# Fitting a nanobody to an acidic patch on a HIT family protein

How does a protein grip a surface where acidic side chains lie among hydrophobic ones? Covering the greasy groups is favorable, but a carboxylate stripped of water needs a new partner. That was the problem posed by this site on a histidine triad (HIT) family protein, and the binder was a nanobody. All structures and outcomes here were computed, and none was tested at the bench.

The target sequence: MAEDCIFCRIVAGDIPGRIVAETDHAVAFLDANPLAPGHTLVVPREHYARLDEIPSDEAADLFGAVHDITDSVEAAVDADAVSIGINDGEAAGQEVPHTHVHLVPRFEGDGGGPFHAINPNSEQPSDAELDEIADAIRDA

The starting nanobody: QLQLVESGGGLVQAGGSMRLSCAASGTYKLVSMGWHRQAPGKQRELVAKIVFSLILYDDSVKGRFTISRDNTKNTVYLQMNSLKVEDTAVYYCAAALISDVRYKYWGQGTQVTVSS

A model of the two together, with the target as the first chain:
């Protein structure tokens, strides 16, 4: 456990958190600065800064917890949908270096944007570039 | 159980104003209260909704309608200004209880008719 990590302290019970679900490897609690009513964070119990640092079995449990609680989060605040995402890395806007999955309730008329609004002005790649990129991902 | 009673509907000229009220029975804790409307031959559509402290409006009524809530009377209001003929509909109050969030309660509806 990292002493200075606020999420580790919430998981340990060292500071108050509004915990809404727990699994063997994950804890879900309300975001203290919510974007919408019911904004929930799902975090691994152990301190992993980046998604790829999480062991496969613990990552599977983490995403299982996300799957299991999303409907309850949506229903609890009479939401119409849920945006689910991870800011993985500082360049993506990660502010706490402990992996956390955001569950953000969405409402008809809320004025929010979808994930595809991230950097929407990139040039379209050619078919050849798409093939090269796909090969590079498979070989990495 | 929870009963929702709408009032305040009626006939109004285009450009006019009207205020709807919806009283919830008892002292239930509510997740949400709001208004939907159904014009003849159309599906029921959201007009405005309060979810805890979040206030939401359909784009067609933004700037003209205002939803508000009086927690001391467990009542929600819809102030409708600059009314148009296309606002003609039956207006329904809706609410969700904190103790049963998956079930939505509806009032009986109140007719609003906007004449040109």

Residues are numbered sequentially along each chain, without an antibody numbering scheme. Each trial made one replacement in the nanobody's best sequence so far, which I'll call the parent sequence.

## Asp58 to Arg

We begin in the binder's CDR2 loop, where Asp58 sat near another acid, the target's Glu108. In the Arg variant, predicted recognition of the target improved over the parent sequence. Arg58 formed a salt bridge with Glu108, so the likely benefit was turning repulsion into attraction. This replacement was carried forward.

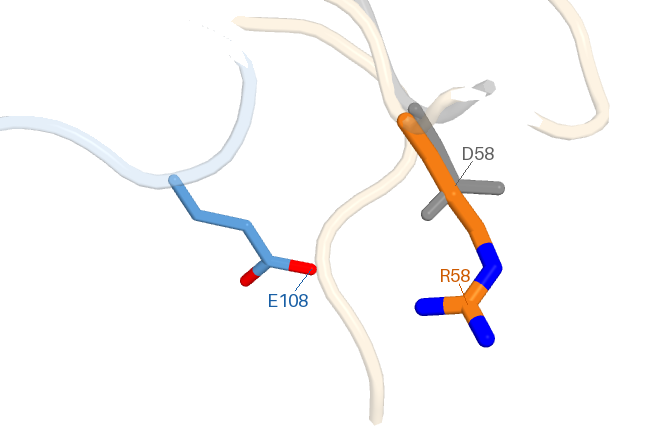
Asp58 to Arg beside target Glu108, with the old side chain gray, the new one orange and target residues blue. These views use one predicted model apiece and draw its polar contacts as dashes; some don't hold up in repeat predictions, and the text doesn't count them.

## Arg102 to Tyr

In CDR3, Arg102 made a salt bridge with target Asp71 and rested against Ala75. Next to the parent sequence, the Tyr variant was predicted to bind far worse. Tyr102 kept the Ala75 contact but left Asp71, instead touching and hydrogen bonding to target Asp78. Binder Val101 came off target Ala75 and Ala76, while binder Ile98 met Ala76. Losing Asp71 and rearranging the loop probably both hurt.

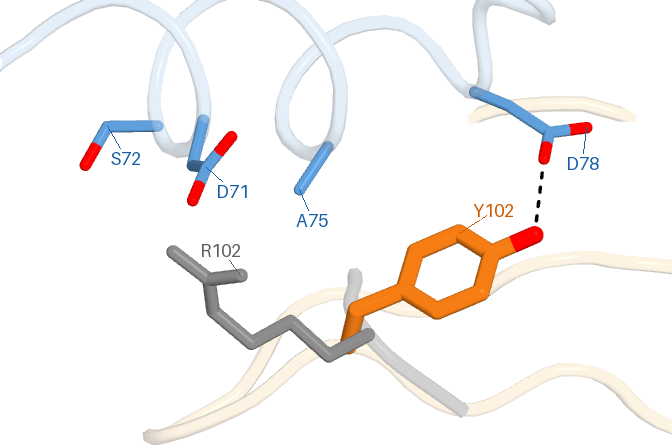
Arg102 to Tyr, with target Asp71, Ser72, Ala75 and Asp78.

## Leu56 to Phe

Leu56, in CDR2, lay against target Phe107 and Asp110. With Phe here, the binder was modelled to hold the target more loosely. The ring kept both partners, and binder Lys49 and Lys62 gained polar contacts with target Asp80 and Gly109, respectively. But binder Leu54 lost touch with Phe107, suggesting that the ring disturbed the local fit.

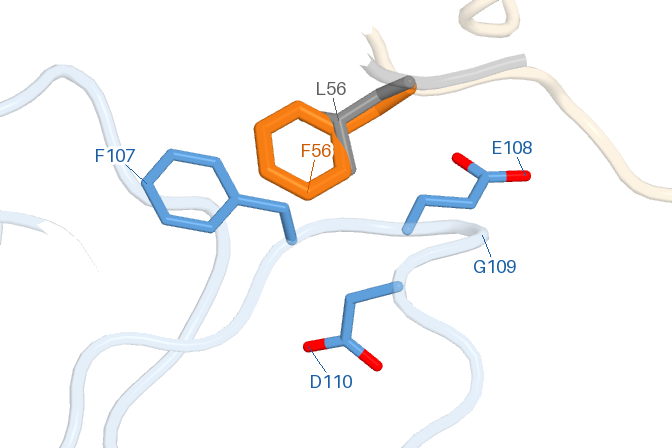
Leu56 to Phe, with target Phe107 through Asp110.

## Arg102 to His

Arg102, still paired with target Asp71 and touching Ala75, was next replaced by His. What happened to predicted binding was that it went down. His102 stayed against Ala75, but the salt bridge vanished. Histidine is shorter and mostly neutral, which probably left it unable to engage Asp71.

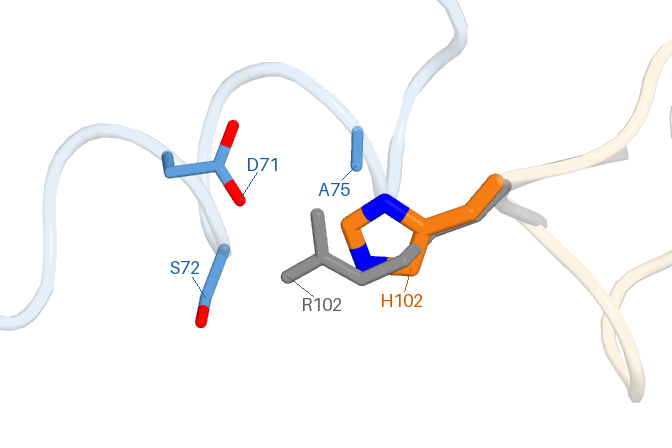
Arg102 to His, with target Asp71, Ser72 and Ala75.

## Ala96 to Lys

Ala96, in CDR3, made a simple packing contact with target Asp78. The prediction was that Lys here strengthened binding. Lys96 kept that packing and added a salt bridge to Asp78 and a hydrogen bond to the backbone of target Ala75. Its amino group apparently satisfied polar partners to which a methyl could offer nothing. Lys96 joined Arg58 in the parent sequence.

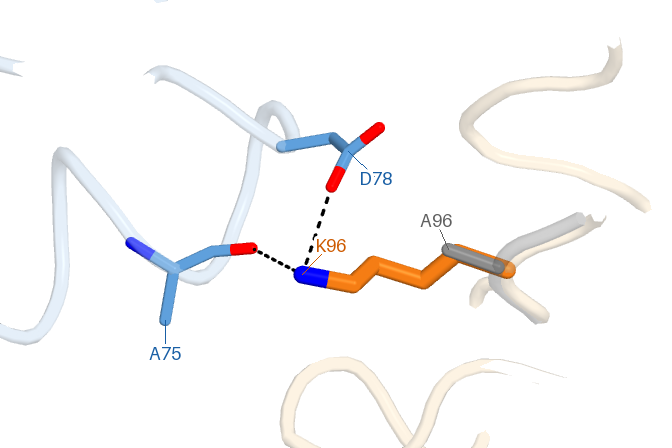
Ala96 to Lys, with target Ala75 and Asp78.

## Leu56 to Val

This trial shortened Leu56, the neighbor of target Phe107 and Asp110, to Val. Afterward, the binder showed a large loss in computed affinity. Val56 touched Phe107 and target Glu108 but no longer Asp110, while binder Lys49 gained a salt bridge to target Asp80. Valine presumably could not fill the space that leucine had occupied.

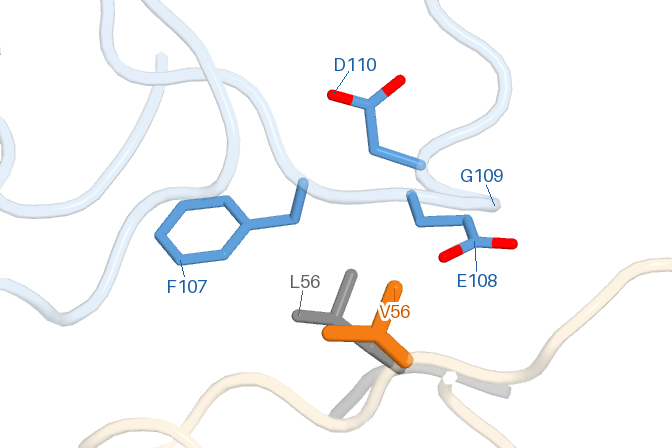
Leu56 to Val, with target Phe107 through Asp110.

## Tyr57 to Pro

Next door in CDR2, Tyr57 only grazed target Glu108 and Gly109. In the Pro variant, predicted recognition was far poorer than in the parent sequence. Pro57 was just as peripheral, but binder Arg58 and Lys104 lost their salt bridges to target Glu108 and Asp78, and binder Lys96 lost its hydrogen bond to target Ala75. A new bridge from binder Lys49 to target Asp80 did not compensate. Proline restricts the backbone, so it may have shifted how the whole binder sat.

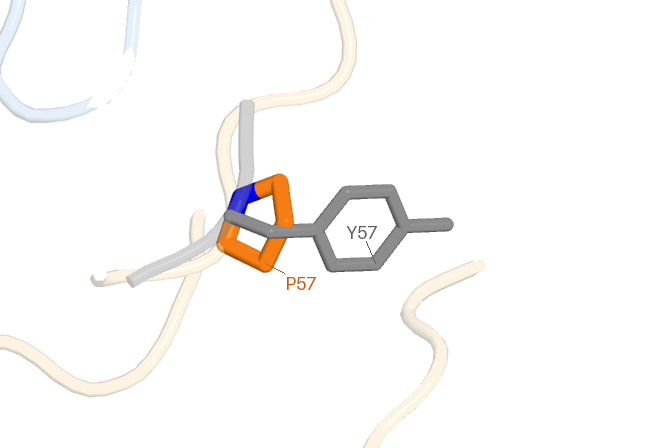
Tyr57 to Pro, with no target residue near enough to be drawn.

## Lys104 to Tyr

Lys104, in CDR3, formed a salt bridge with target Asp78. Next to the parent sequence, the Tyr variant was predicted to bind better. Tyr104 both hydrogen bonded to Asp78 and packed against it. With binder Lys49 and Lys96 already supplying positive charge there, a neutral donor with a broad ring may have been worth more than another cation. Tyr104 was kept.

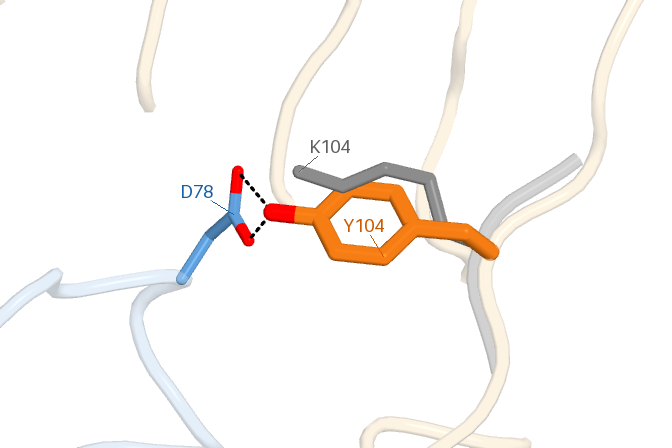
Lys104 to Tyr, with target Asp78.

## Leu54 to Gln

Leu54, in CDR2, nestled against target Pro37 and Phe107. With Gln in its place, the modelled grip on the target was looser. Gln54 retained Pro37 but lost Phe107, probably because a polar amide suited that hydrophobic spot less well.

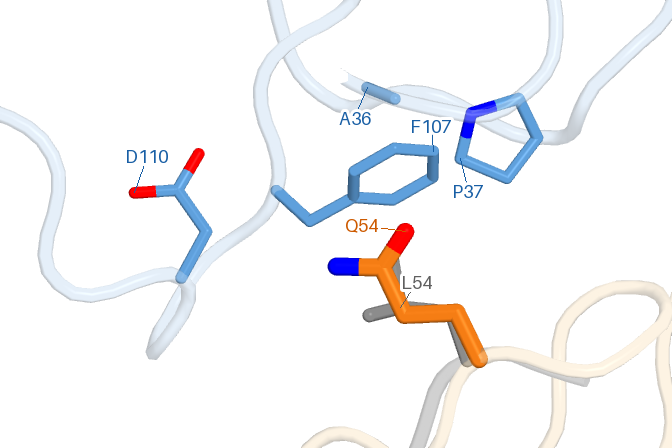
Leu54 to Gln, with target Ala36, Pro37, Phe107 and Asp110.

## Arg102 to Tyr, alongside Lys96 and Tyr104

By now Arg102 hydrogen bonded to target Ser72, besides contacting Asp71 and Ala75. What happened to predicted binding with Tyr this time was that it roughly stayed put, and the parent sequence was retained. Tyr102 hydrogen bonded to Asp71 and lay against Ala75. Binder Val101 held its place, and binder Val31 picked up target Ala76. Preserving the Asp71 contact and the loop's packing may explain why a once costly replacement was tolerated in this background.

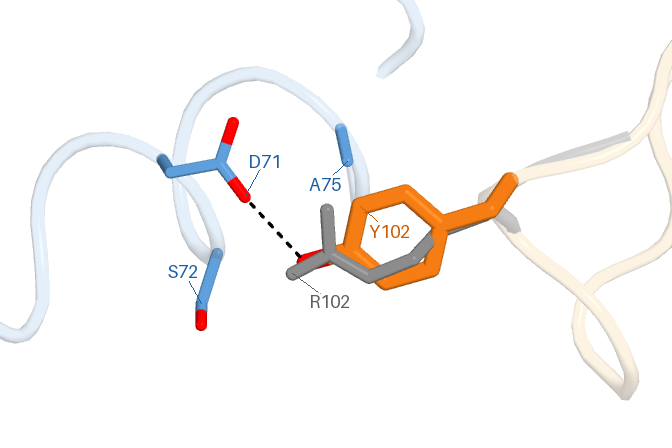
Arg102 to Tyr, with target Asp71, Ser72 and Ala75.

## Val101 to Leu

Val101, in CDR3, sat on Ala75 and Ala76 of a target helix. The prediction was that Leu weakened binding greatly. Leu101 touched the same alanines, but binder Lys96 and Arg102 lost their hydrogen bonds to target Ala75 and Ser72. The longer side chain may have propped the loop away from the helix.

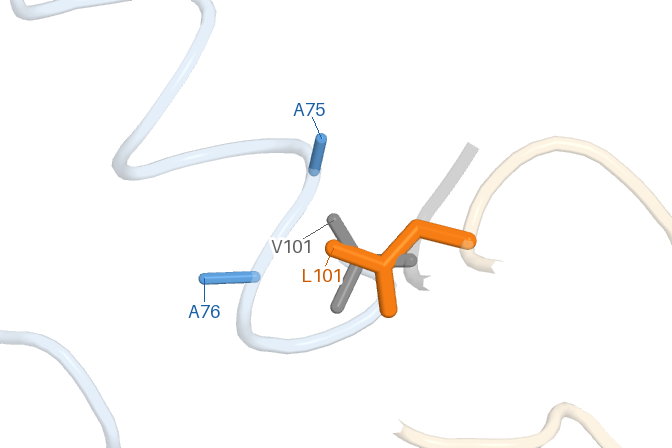
Val101 to Leu, with target Ala75 and Ala76.

## Leu56 to Ile

Here Leu56, against target Phe107 and Asp110, became its isomer Ile. After this replacement, the binder showed a loss in predicted affinity. Ile56 kept both partners, but Leu46 in the binder's framework came away from target Glu108. Since size was unchanged, the position of the branch seems to have mattered.

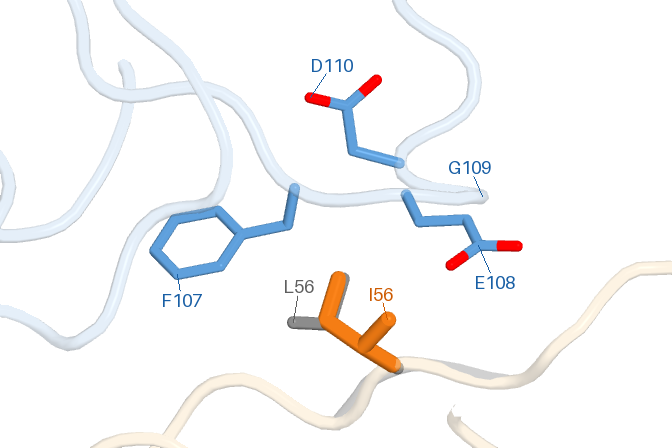
Leu56 to Ile, with target Phe107 through Asp110.

## Leu56 to Tyr

The same Leu56, with the same target partners, was then replaced by Tyr. In this variant, computed recognition was poorer than in the parent sequence. Tyr56 still met target Phe107 and Asp110, and binder Lys49 bridged to target Asp80. As with Phe, however, binder Leu54 lost Phe107, again suggesting that a ring crowded its neighbor.

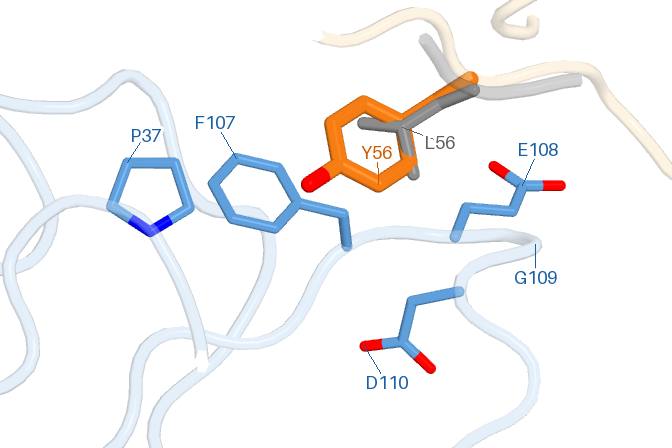
Leu56 to Tyr, with target Pro37 and Phe107 through Asp110.

## Lys96 to Leu

Lys96 linked target Asp78 and the Ala75 backbone. Next to the parent sequence, the Leu variant was expected to bind worse. Leu96 merely leaned on Asp78, and binder Arg102 lost its hydrogen bond to target Ser72. Hydrocarbon alone apparently could not stand in for the amino group.

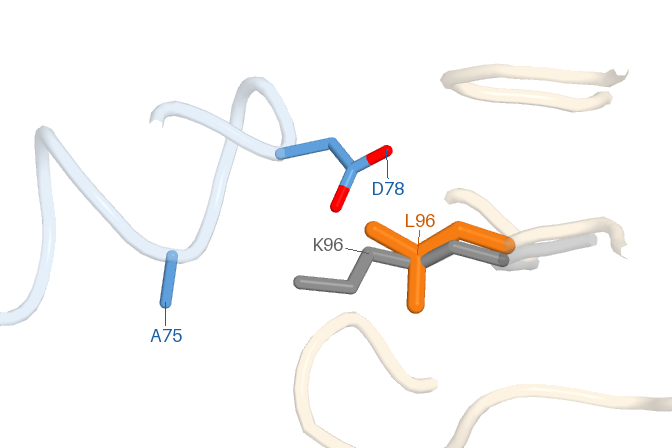
Lys96 to Leu, with target Ala75 and Asp78.

## Lys96 to Arg

Lys96, still bonded to target Asp78 and Ala75, was also replaced by Arg. This binder was modelled to hold the target more loosely. Arg96 kept the packing and salt bridge with Asp78, and binder Val51 gained contact with target Val77, but the hydrogen bond to Ala75 disappeared. I infer that geometry mattered as well as charge.

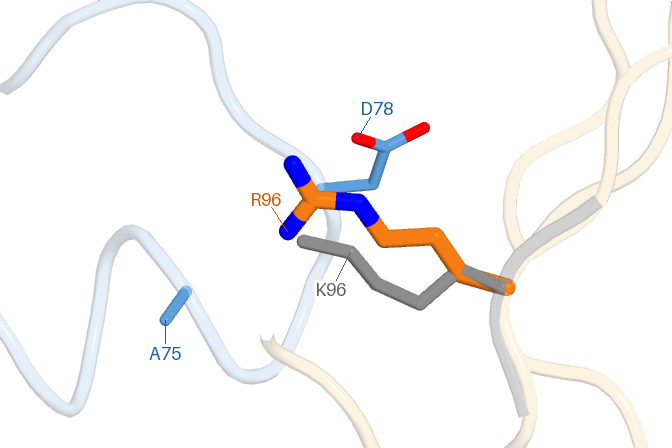
Lys96 to Arg, with target Ala75 and Asp78.

## Asp58 to Arg, Ala96 to Lys and Lys104 to Tyr together

The best design carried these three replacements. It was predicted to bind far better than the starting nanobody, and its interface was modelled with confidence.

The final sequence: QLQLVESGGGLVQAGGSMRLSCAASGTYKLVSMGWHRQAPGKQRELVAKIVFSLILYRDSVKGRFTISRDNTKNTVYLQMNSLKVEDTAVYYCAAKLISDVRYYYWGQGTQVTVSS

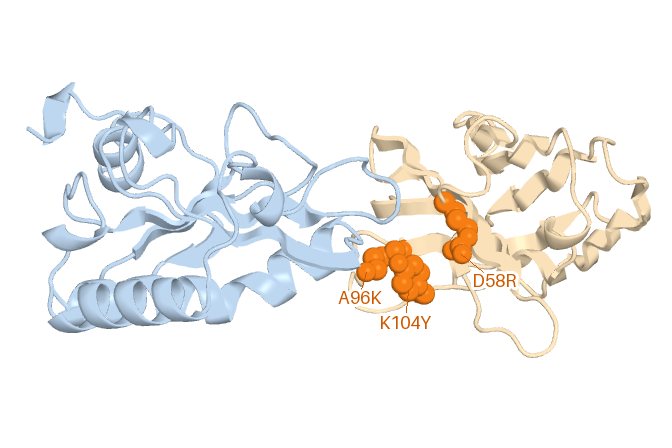
The whole final complex, with the target pale blue, the binder pale orange and the replaced side chains as orange spheres.

So what does this target want from a binder? At its acids, the predictions favored well-placed partners: Arg58 opposite target Glu108, and Lys96 with neutral Tyr104 around target Asp78. Binder Ser32 and Lys49 also held that aspartate, and binder Val31 and Phe52 covered target Val77, though none of these was varied. At binder position 102, the predictions favored a side chain that reached target Asp71, as Arg did, and Tyr only in the later background.

At the hydrophobic contacts, they favored particular shapes: binder Leu54 and Leu56 on target Phe107, and compact binder Val101 on the helix. They argued against an acid at binder position 58, Gln at 54, rings or β-branched residues at 56, Leu at 101, and Leu or Arg in place of Lys96. They also argued against Pro at 57, even though that position hardly met the target.